# Edits to a minibinder against glycine cleavage system protein H

Target, bacterial glycine cleavage system protein H: MDCNGCEFRPELYYDPEYQIWVRVEEGGLLAVGMTDISQTIAGKILHVRVRRPGTLRPAGKPVATIESGKWAGPVPNLFDCSIAAANTEVLEHPDLLNRRPYEAWIAKVAPAQSVEQALSVLLTGEAAWAGYRARCARDDIRCKRLDA

Starting binder: RRFKNPNGPRVRINDNGDADFDEEDDDDDVDIVLAVALNIRRSGSTIVADLYTEFGIVIPARIDLDTRRVSFIEGRGFPRQSYPVRLDDRLLRQ

A model of the two together, with the target as the first chain:
């Protein structure tokens, strides 16, 4: 599925606002990454920081901080969690977020309450796809990935 | 890592004064991007500058002194239009 060349993965969960995706992982963990829209708009990612494993992150606090030549800022989350892992490949090669956005997870987190509660504040399926298409149309976004 | 200051006023991106630190851990400022403002242009309550971050990245930005928020000129409002910012006194004085 795509909109203006921006790939959408219908099996993932999405922050309603911030163009980040969430994938259910083994062991009660959730992986977090950038959508094709977000990597396109942000430009080449030059630096990524993730809090140390074990760090508690209340809803709204950053799980990571990202810098490009166009923007610097937080990757927030919508649920209380702790940091379980940072992706060392992404830390060492931040432009993986631009090359393979749906494979290059930034962090894995453990929801403080449950996976089901964390997913309940995210969008998926048709609702996520509708928001994704609306964002492409509103901002006339045409996605492009960096070459491997 | 310690940020080596080029000569110029400091800017703390995404710092609203709500400290979130662990005294046993140097990760306090992971939520905050440290920079030095270069090529400063001021017009009224607006500053336009190049923000030189501690990782050597230069980002064109606009700072609103009345709201204490920063926006990124080339960022097209992504993912947000602006962020809280804390500023060196040298940027605050008129």
């Amino acid at each position: 599925m795509d909109c203006n060349g921006c790939e959408f993965r219908p099996e993932l969960y999405y922050d309603p606002e911030y163009q980040i995706w969430v994938r259910v992982e083994e062991g009660g963990l959730l992986a977090v990454g950038m959508t094709d829209i977000s990597q396109t708009i942000a430009g080449k990612i030059l630096h990524v920081r993730v809090r140390r494993p074990g760090t508690l992150r209340p809803a709204g606090k950053p799980v990571a901080t990202i810098e490009s030549g166009k923007w610097a800022g937080p990757v927030p989350n919508l649920f209380d969690c702790s940091i379980a892992a940072a992706n060392t490949e992404v830390l060492e090669h931040p432009d993986l977020l631009n090359r393979r956005p749906y494979e290059a997870w930034i962090a894995k987190v453990a929801p403080a309450q449950s996976v089901e509660q964390a997913l309940s504040v995210l969008l998926t399926g048709e609702a996520a796809w509708a928001g994704y298409r609306a964002r492409c149309a509103r901002d006339d976004i045409r996605c492009k990935r960096l070459d491997a | 890592r310690r940020f080596k200051n080029p000569n110029g006023p400091r800017v703390r991106i995404n710092d609203n004064g709500d400290a979130d630190f662990d005294e046993e851990d140097d990760d306090d400022d992971v939520d905050i991007v440290l920079a030095v403002a270069l090529n400063i242009r001021r017009s009224g309550s607006t500053i336009v500058a190049d923000l030189y971050t501690e990782f050597g990245i230069v980002i064109p930005a606009r700072i609103d002194l009345d709201t204490r928020r920063v926006s990124f000129i080339e960022g097209r409002g992504f993912p947000r239009q602006s962020y809280p910012v804390r500023l060196d006194d040298r940027l605050l004085r008129q």

All structures and binding effects described here are computed predictions, not measurements.

## Loops at the rim

The first step changes binder Glu54 to Gln, and predicted binding is severely impaired. Glu54 lies in a loop and has no lasting contact with the target, yet removing its charge leaves the variant without a reliable pose. The contacts do not explain this, and the starting design remains the baseline.

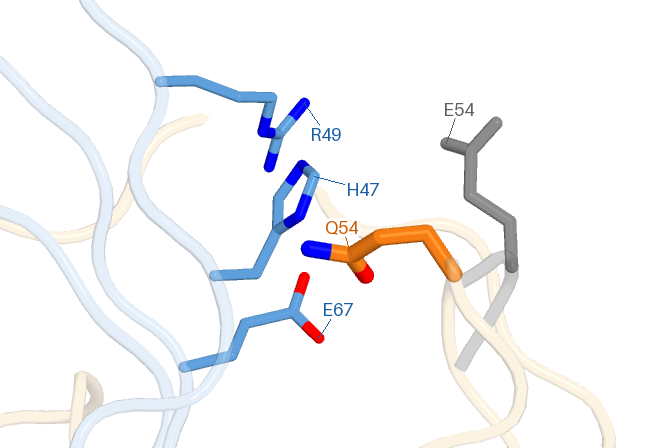
Glu54 to Gln, laid onto the baseline pose near target His47, Arg49 and Glu67, with the old side chain gray, the new one orange and target residues blue. Each close-up shows one of several predicted models, with close polar atoms joined by dashes; a bond that most other predictions lack is treated as absent in the text.

The edit Asp25 to Ser is predicted to be very harmful and is discarded. This loop aspartate only grazes target Arg52, but with serine no dependable pose emerges. Both rim edits remove a negative charge, so longer-range attraction to the target's arginines may matter.

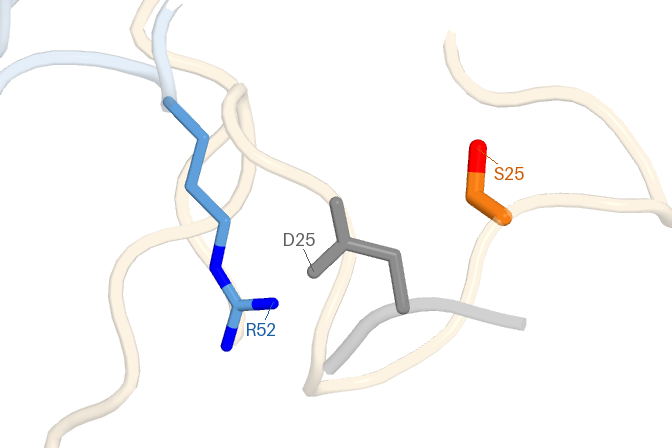
Asp25 to Ser, laid onto the baseline pose beside target Arg52.

## Loops along the target's Trp71 and Pro62

Together, Asp15 to Val, Arg76 to Pro and Gly77 to His yield a binder expected to grip the target more firmly than the baseline. None of the original loop residues has a steady target contact. Val15 now packs against target Thr65, Gly73 and Pro74, and Pro76 against target Ile41, Ala42 and Trp71, while His77 stays unengaged. Neighboring binder Asn16 also reaches target Lys61 and Pro62, although binder Asn14 leaves target Pro74. Covering nonpolar surface plausibly helps, but this step cannot apportion the credit. All three edits enter the baseline.

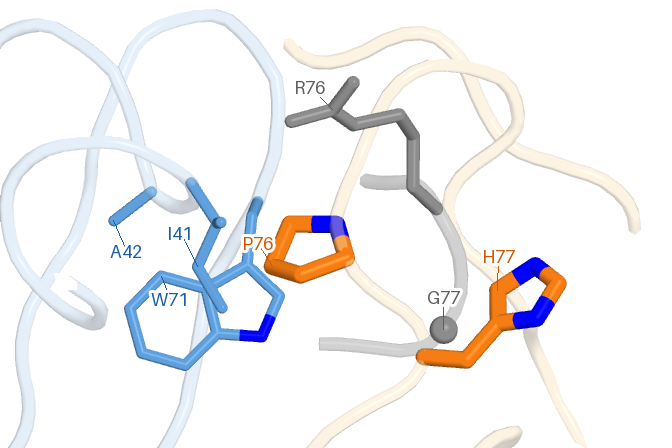
Arg76 to Pro and Gly77 to His, with target Ile41, Ala42 and Trp71.

Upon reverting Pro76 to Arg, the modelled complex forms about as readily. The proline's packing disappears, but binder His77 picks up target Ile41 and a backbone hydrogen bond to target Arg135. The loop seems able to compensate, which suggests that the preceding gain owes more to Val15, His77 or both. The baseline keeps Pro76.

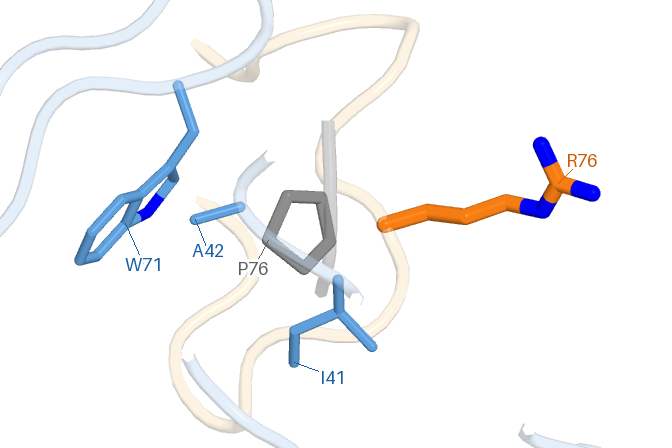
Pro76 to Arg, with target Ile41, Ala42 and Trp71.

The Asp18 to Asn variant is predicted to be about as good a binder as the baseline. Neither side chain holds a steady target contact from this loop, though binder Asn16 slips off target Pro62. This particular charge appears dispensable, and the edit is not adopted.

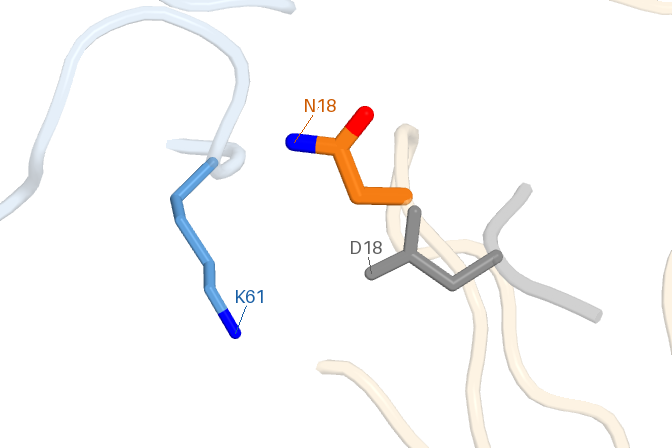
Asp18 to Asn, near target Lys61.

## Strands and their adjoining loops

Under Ile57 to Trp, Pro76 to Trp and Pro79 to Val, predicted binding is greatly impaired. In the baseline, strand residue Ile57 rests on target Leu46 and Glu67, Pro76 on the patch around target Trp71, and loop residue Pro79 on target Tyr18 and Pro74. The variant cannot be placed with confidence. The bulky tryptophans may crowd the interface, or losing the prolines may loosen the loop. None of the edits is kept.

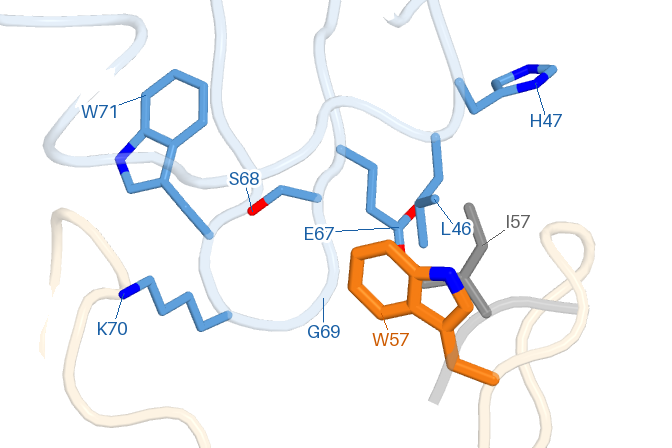
Ile57 to Trp, with target Leu46, His47 and Glu67 through Trp71.

Combining Arg1 to Tyr, Asn16 to Leu and Val33 to His proves highly detrimental in the prediction. Tyr1 removes a positive charge near target Arg49 but makes no stable contact, and Leu16 meets target Lys61 and Pro62 as asparagine does. Strand residue Val33 only brushes the target, whereas His33 packs on target Thr65 and Glu67 and hydrogen-bonds to the latter. However, the backbone hydrogen bonds from binder Val30 to target Thr65 and from binder Ile32 to target Arg49 are lost. That disruption may outweigh the new contacts, and the set is dropped.

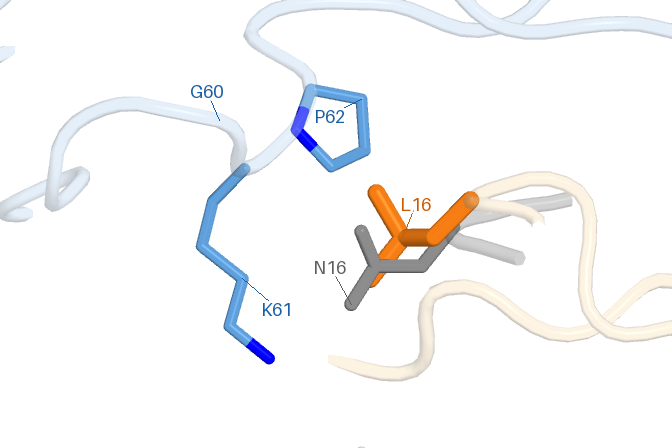
Asn16 to Leu, with target Gly60, Lys61 and Pro62.

Val33 to Ala, Glu74 to Val and Pro76 to Leu give a binder predicted to hold the target much less firmly. Ala33 loses even the valine's light touch, and Leu76 fails to reproduce the proline's packing. Loop residue Val74 adds target Trp71 to its contact with target Lys70, but gives up a negative charge beside that lysine. Binder Val15 also leaves target Pro74. Since arginine is tolerated at position 76, lost proline packing alone is an unlikely cause. The baseline stands.

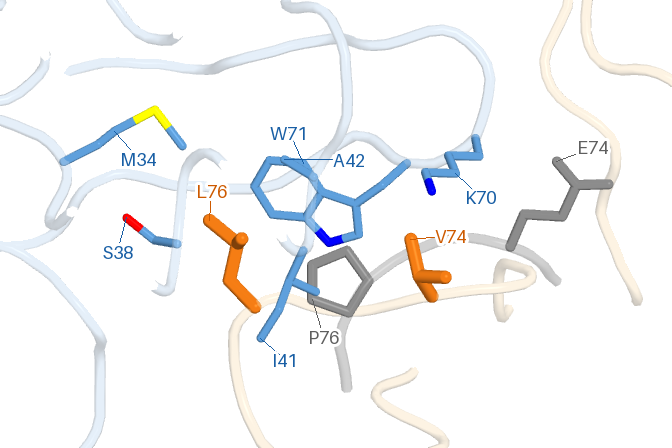
Pro76 to Leu and Glu74 to Val, with the old binder laid onto the new pose near target Ile41, Ala42, Lys70 and Trp71.

With Tyr83 to Phe, the complex is predicted to form more readily. Both rings pack against target Pro74 from the binder's last strand, and the baseline tyrosine makes no steady hydrogen bond to the target. Removing its hydroxyl may spare the cost of burying an unpaired polar group. Nearby, binder Phe78 shifts from target Arg135 to Ser38 and Ala42, and binder His77 gains a backbone hydrogen bond to that arginine. Phe83 joins the baseline.

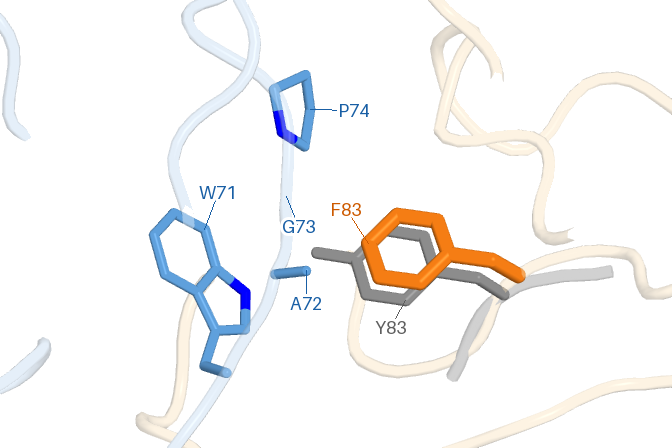
Tyr83 to Phe, with target Trp71, Ala72, Gly73 and Pro74.

## The helix facing the target's arginines

The Asp31 to Ile variant is a worse predicted binder than the baseline. From the binder's helix, Asp31 forms salt bridges with target Arg51 and Arg57. Isoleucine packs against target Arg51, Pro62 and Thr65, but cannot balance the positive charges. Nonpolar contact seems a poor substitute here, and Asp31 stays.

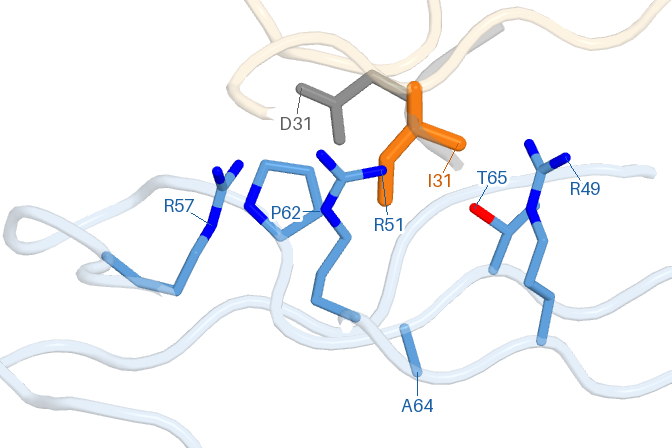
Asp31 to Ile, with target Arg51, Arg57, Pro62 and Thr65.

Predicted binding improves under Asp29 to Trp. The aspartate makes a backbone hydrogen bond to target Arg49, which the tryptophan only skims. Meanwhile, binder Asp27 gains packing, a backbone hydrogen bond and a salt bridge with target Arg51. The benefit is therefore probably indirect, arising from how the helix sits. Trp29 is carried forward.

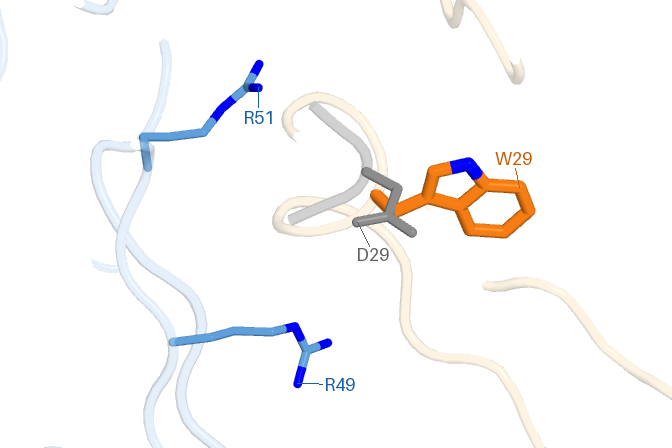
Asp29 to Trp, with target Arg49 and Arg51.

Val30 to Asp is computed to be harmful to binding. The backbone hydrogen bonds of this helix position to target Arg49 and Thr65 survive, and the aspartate forms a salt bridge with target Arg51. However, the valine's packing on target Arg49 and Val50 is lost, as is binder Asp27's salt bridge with Arg51. The new charge may merely compete for an arginine that is already paired. Val30 is retained.

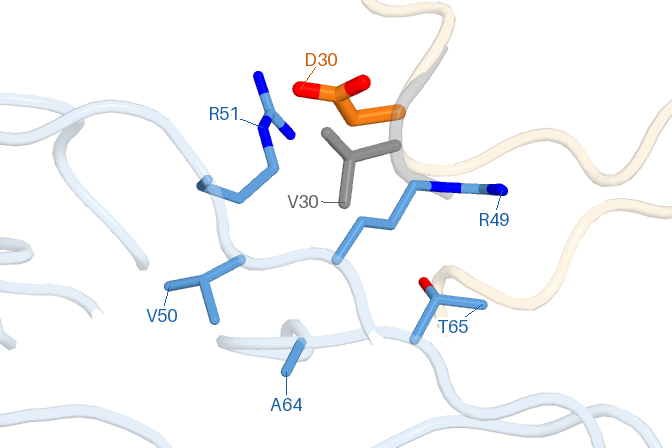
Val30 to Asp, with target Arg49, Val50, Arg51 and Thr65.

## The sheet face and flanking loops

Thr53 to Tyr, Ile57 to Leu and Val58 to Tyr yield a binder expected to grip far less firmly. In the baseline strands, Thr53 hydrogen-bonds to target Glu67, Ile57 packs on target Leu46 and Glu67, and Val58 lightly touches target Gly69. No trustworthy pose is found for the variant. All three original residues are beta-branched and favor strands, so the edits may disturb the sheet as well as its fit. They are set aside.

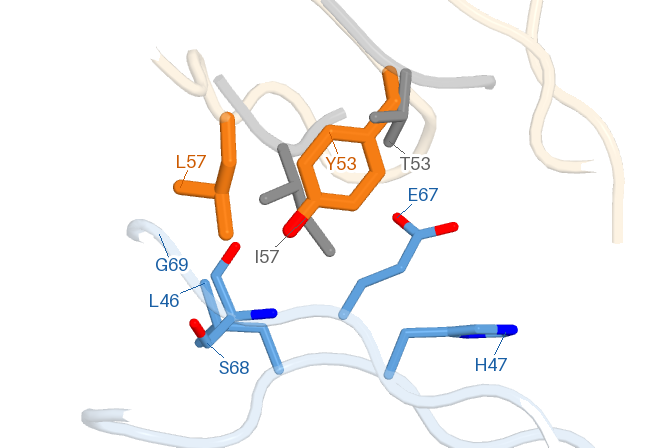
Ile57 to Leu and Thr53 to Tyr, laid onto the baseline pose near target Leu46, His47, Glu67 and Gly69.

Upon Phe72 to Tyr, the modelled complex forms less readily. This strand residue still packs on target Trp71 and Ala72, and its new hydroxyl hydrogen-bonds to the Ala72 backbone. Yet binder Asp27 loses its salt bridge with target Arg51 and its hydrogen bond to the target Arg52 backbone. Accommodating the hydroxyl may shift the binder at the helix's expense. Phe72 remains.

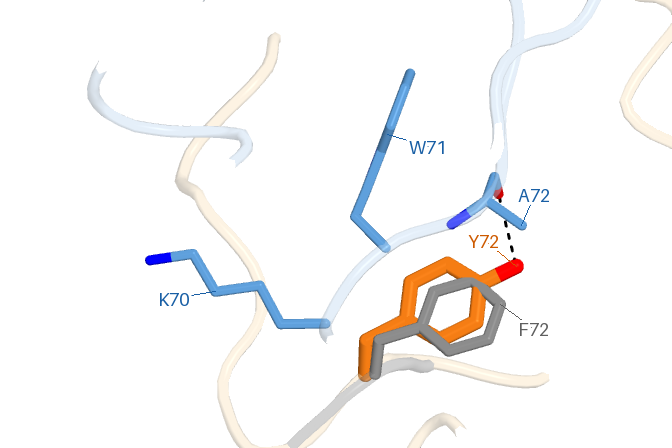
Phe72 to Tyr, with target Lys70, Trp71 and Ala72.

The variant with Val15 to Leu, Trp29 to Asp and Phe83 to Ile is predicted to be a much worse binder than the baseline. Leu15 trades target Pro74 for Ala72, and Ile83 also leaves Pro74, only grazing Ala72. Asp29 makes marginal contact with target Arg51, while binder Asp27 loses its hold on that arginine. Uncovering Pro74 and undoing the tryptophan edit could both contribute. The baseline is unchanged.

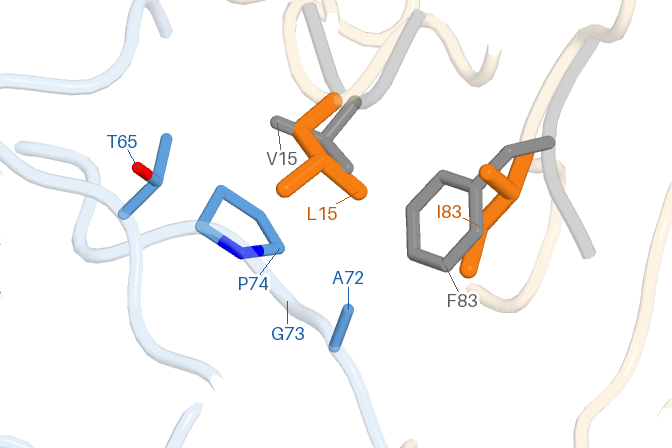
Val15 to Leu and Phe83 to Ile, with target Thr65, Ala72, Gly73 and Pro74.

Under Asn16 to Ile, predicted binding is sharply impaired, and the edit is rejected. Both side chains touch target Pro62, but binder Val15 loses target Thr65, and binder Asp27 loses its packing on target Arg51 and its hydrogen bond to the target Arg52 backbone. These changes hardly explain so large a drop. Asparagine may support a loop shape that nonpolar residues do not, which would also fit the earlier variant containing Leu16.

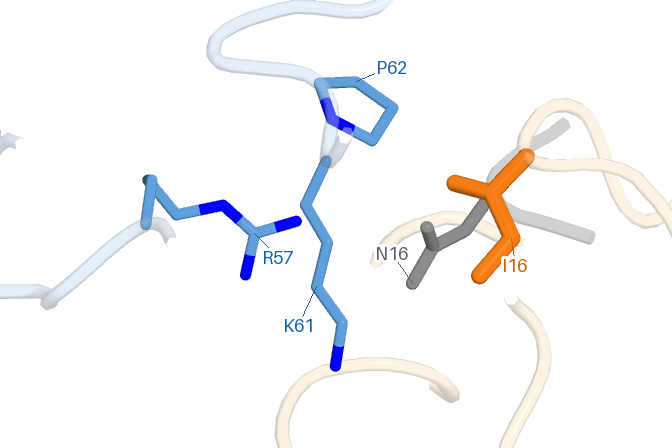
Asn16 to Ile, with target Arg57, Lys61 and Pro62.

## The interface as a whole

The best design carries Asp15 to Val, Asp29 to Trp, Arg76 to Pro, Gly77 to His and Tyr83 to Phe. It is predicted to bind far better than the starting design, with a confidently modelled interface.

Final binder: RRFKNPNGPRVRINVNGDADFDEEDDDDWVDIVLAVALNIRRSGSTIVADLYTEFGIVIPARIDLDTRRVSFIEGPHFPRQSFPVRLDDRLLRQ

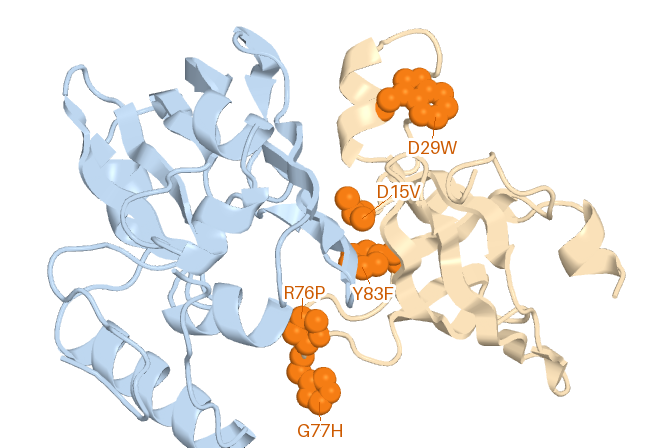
The final complex, with the target pale blue, the binder pale orange and the side chains that differ from the start as orange spheres.

At target Arg51 and Arg57, the predictions favor an acidic binder helix: Asp27 and Asp28 pair with Arg51, and Asp31 with both. Between them, position 30 prefers nonpolar valine to another acid, and Trp29 appears to help indirectly. The backbone of binder Val30 and Ile32 anchors this segment to target Arg49 and Thr65.

Along target Trp71 to Pro74, the predictions favor nonpolar side chains: Val15, and phenylalanine rather than tyrosine at binder positions 72 and 83. Binder Ile59 and Phe78 also cover Trp71, while Thr53 and Ile57 meet target Glu67, though none of these is tested alone. Binder position 76 accepts proline or arginine, and position 18 aspartate or asparagine.

The predictions argue against neutralizing binder Asp25, Asp31 or Glu54, against replacing Asn16 with a nonpolar residue and, less directly, against added bulk on the strands facing target Glu67. They also disfavor a new hydrogen bond or salt bridge that comes at the cost of the helix's existing hold on target Arg49 and Arg51.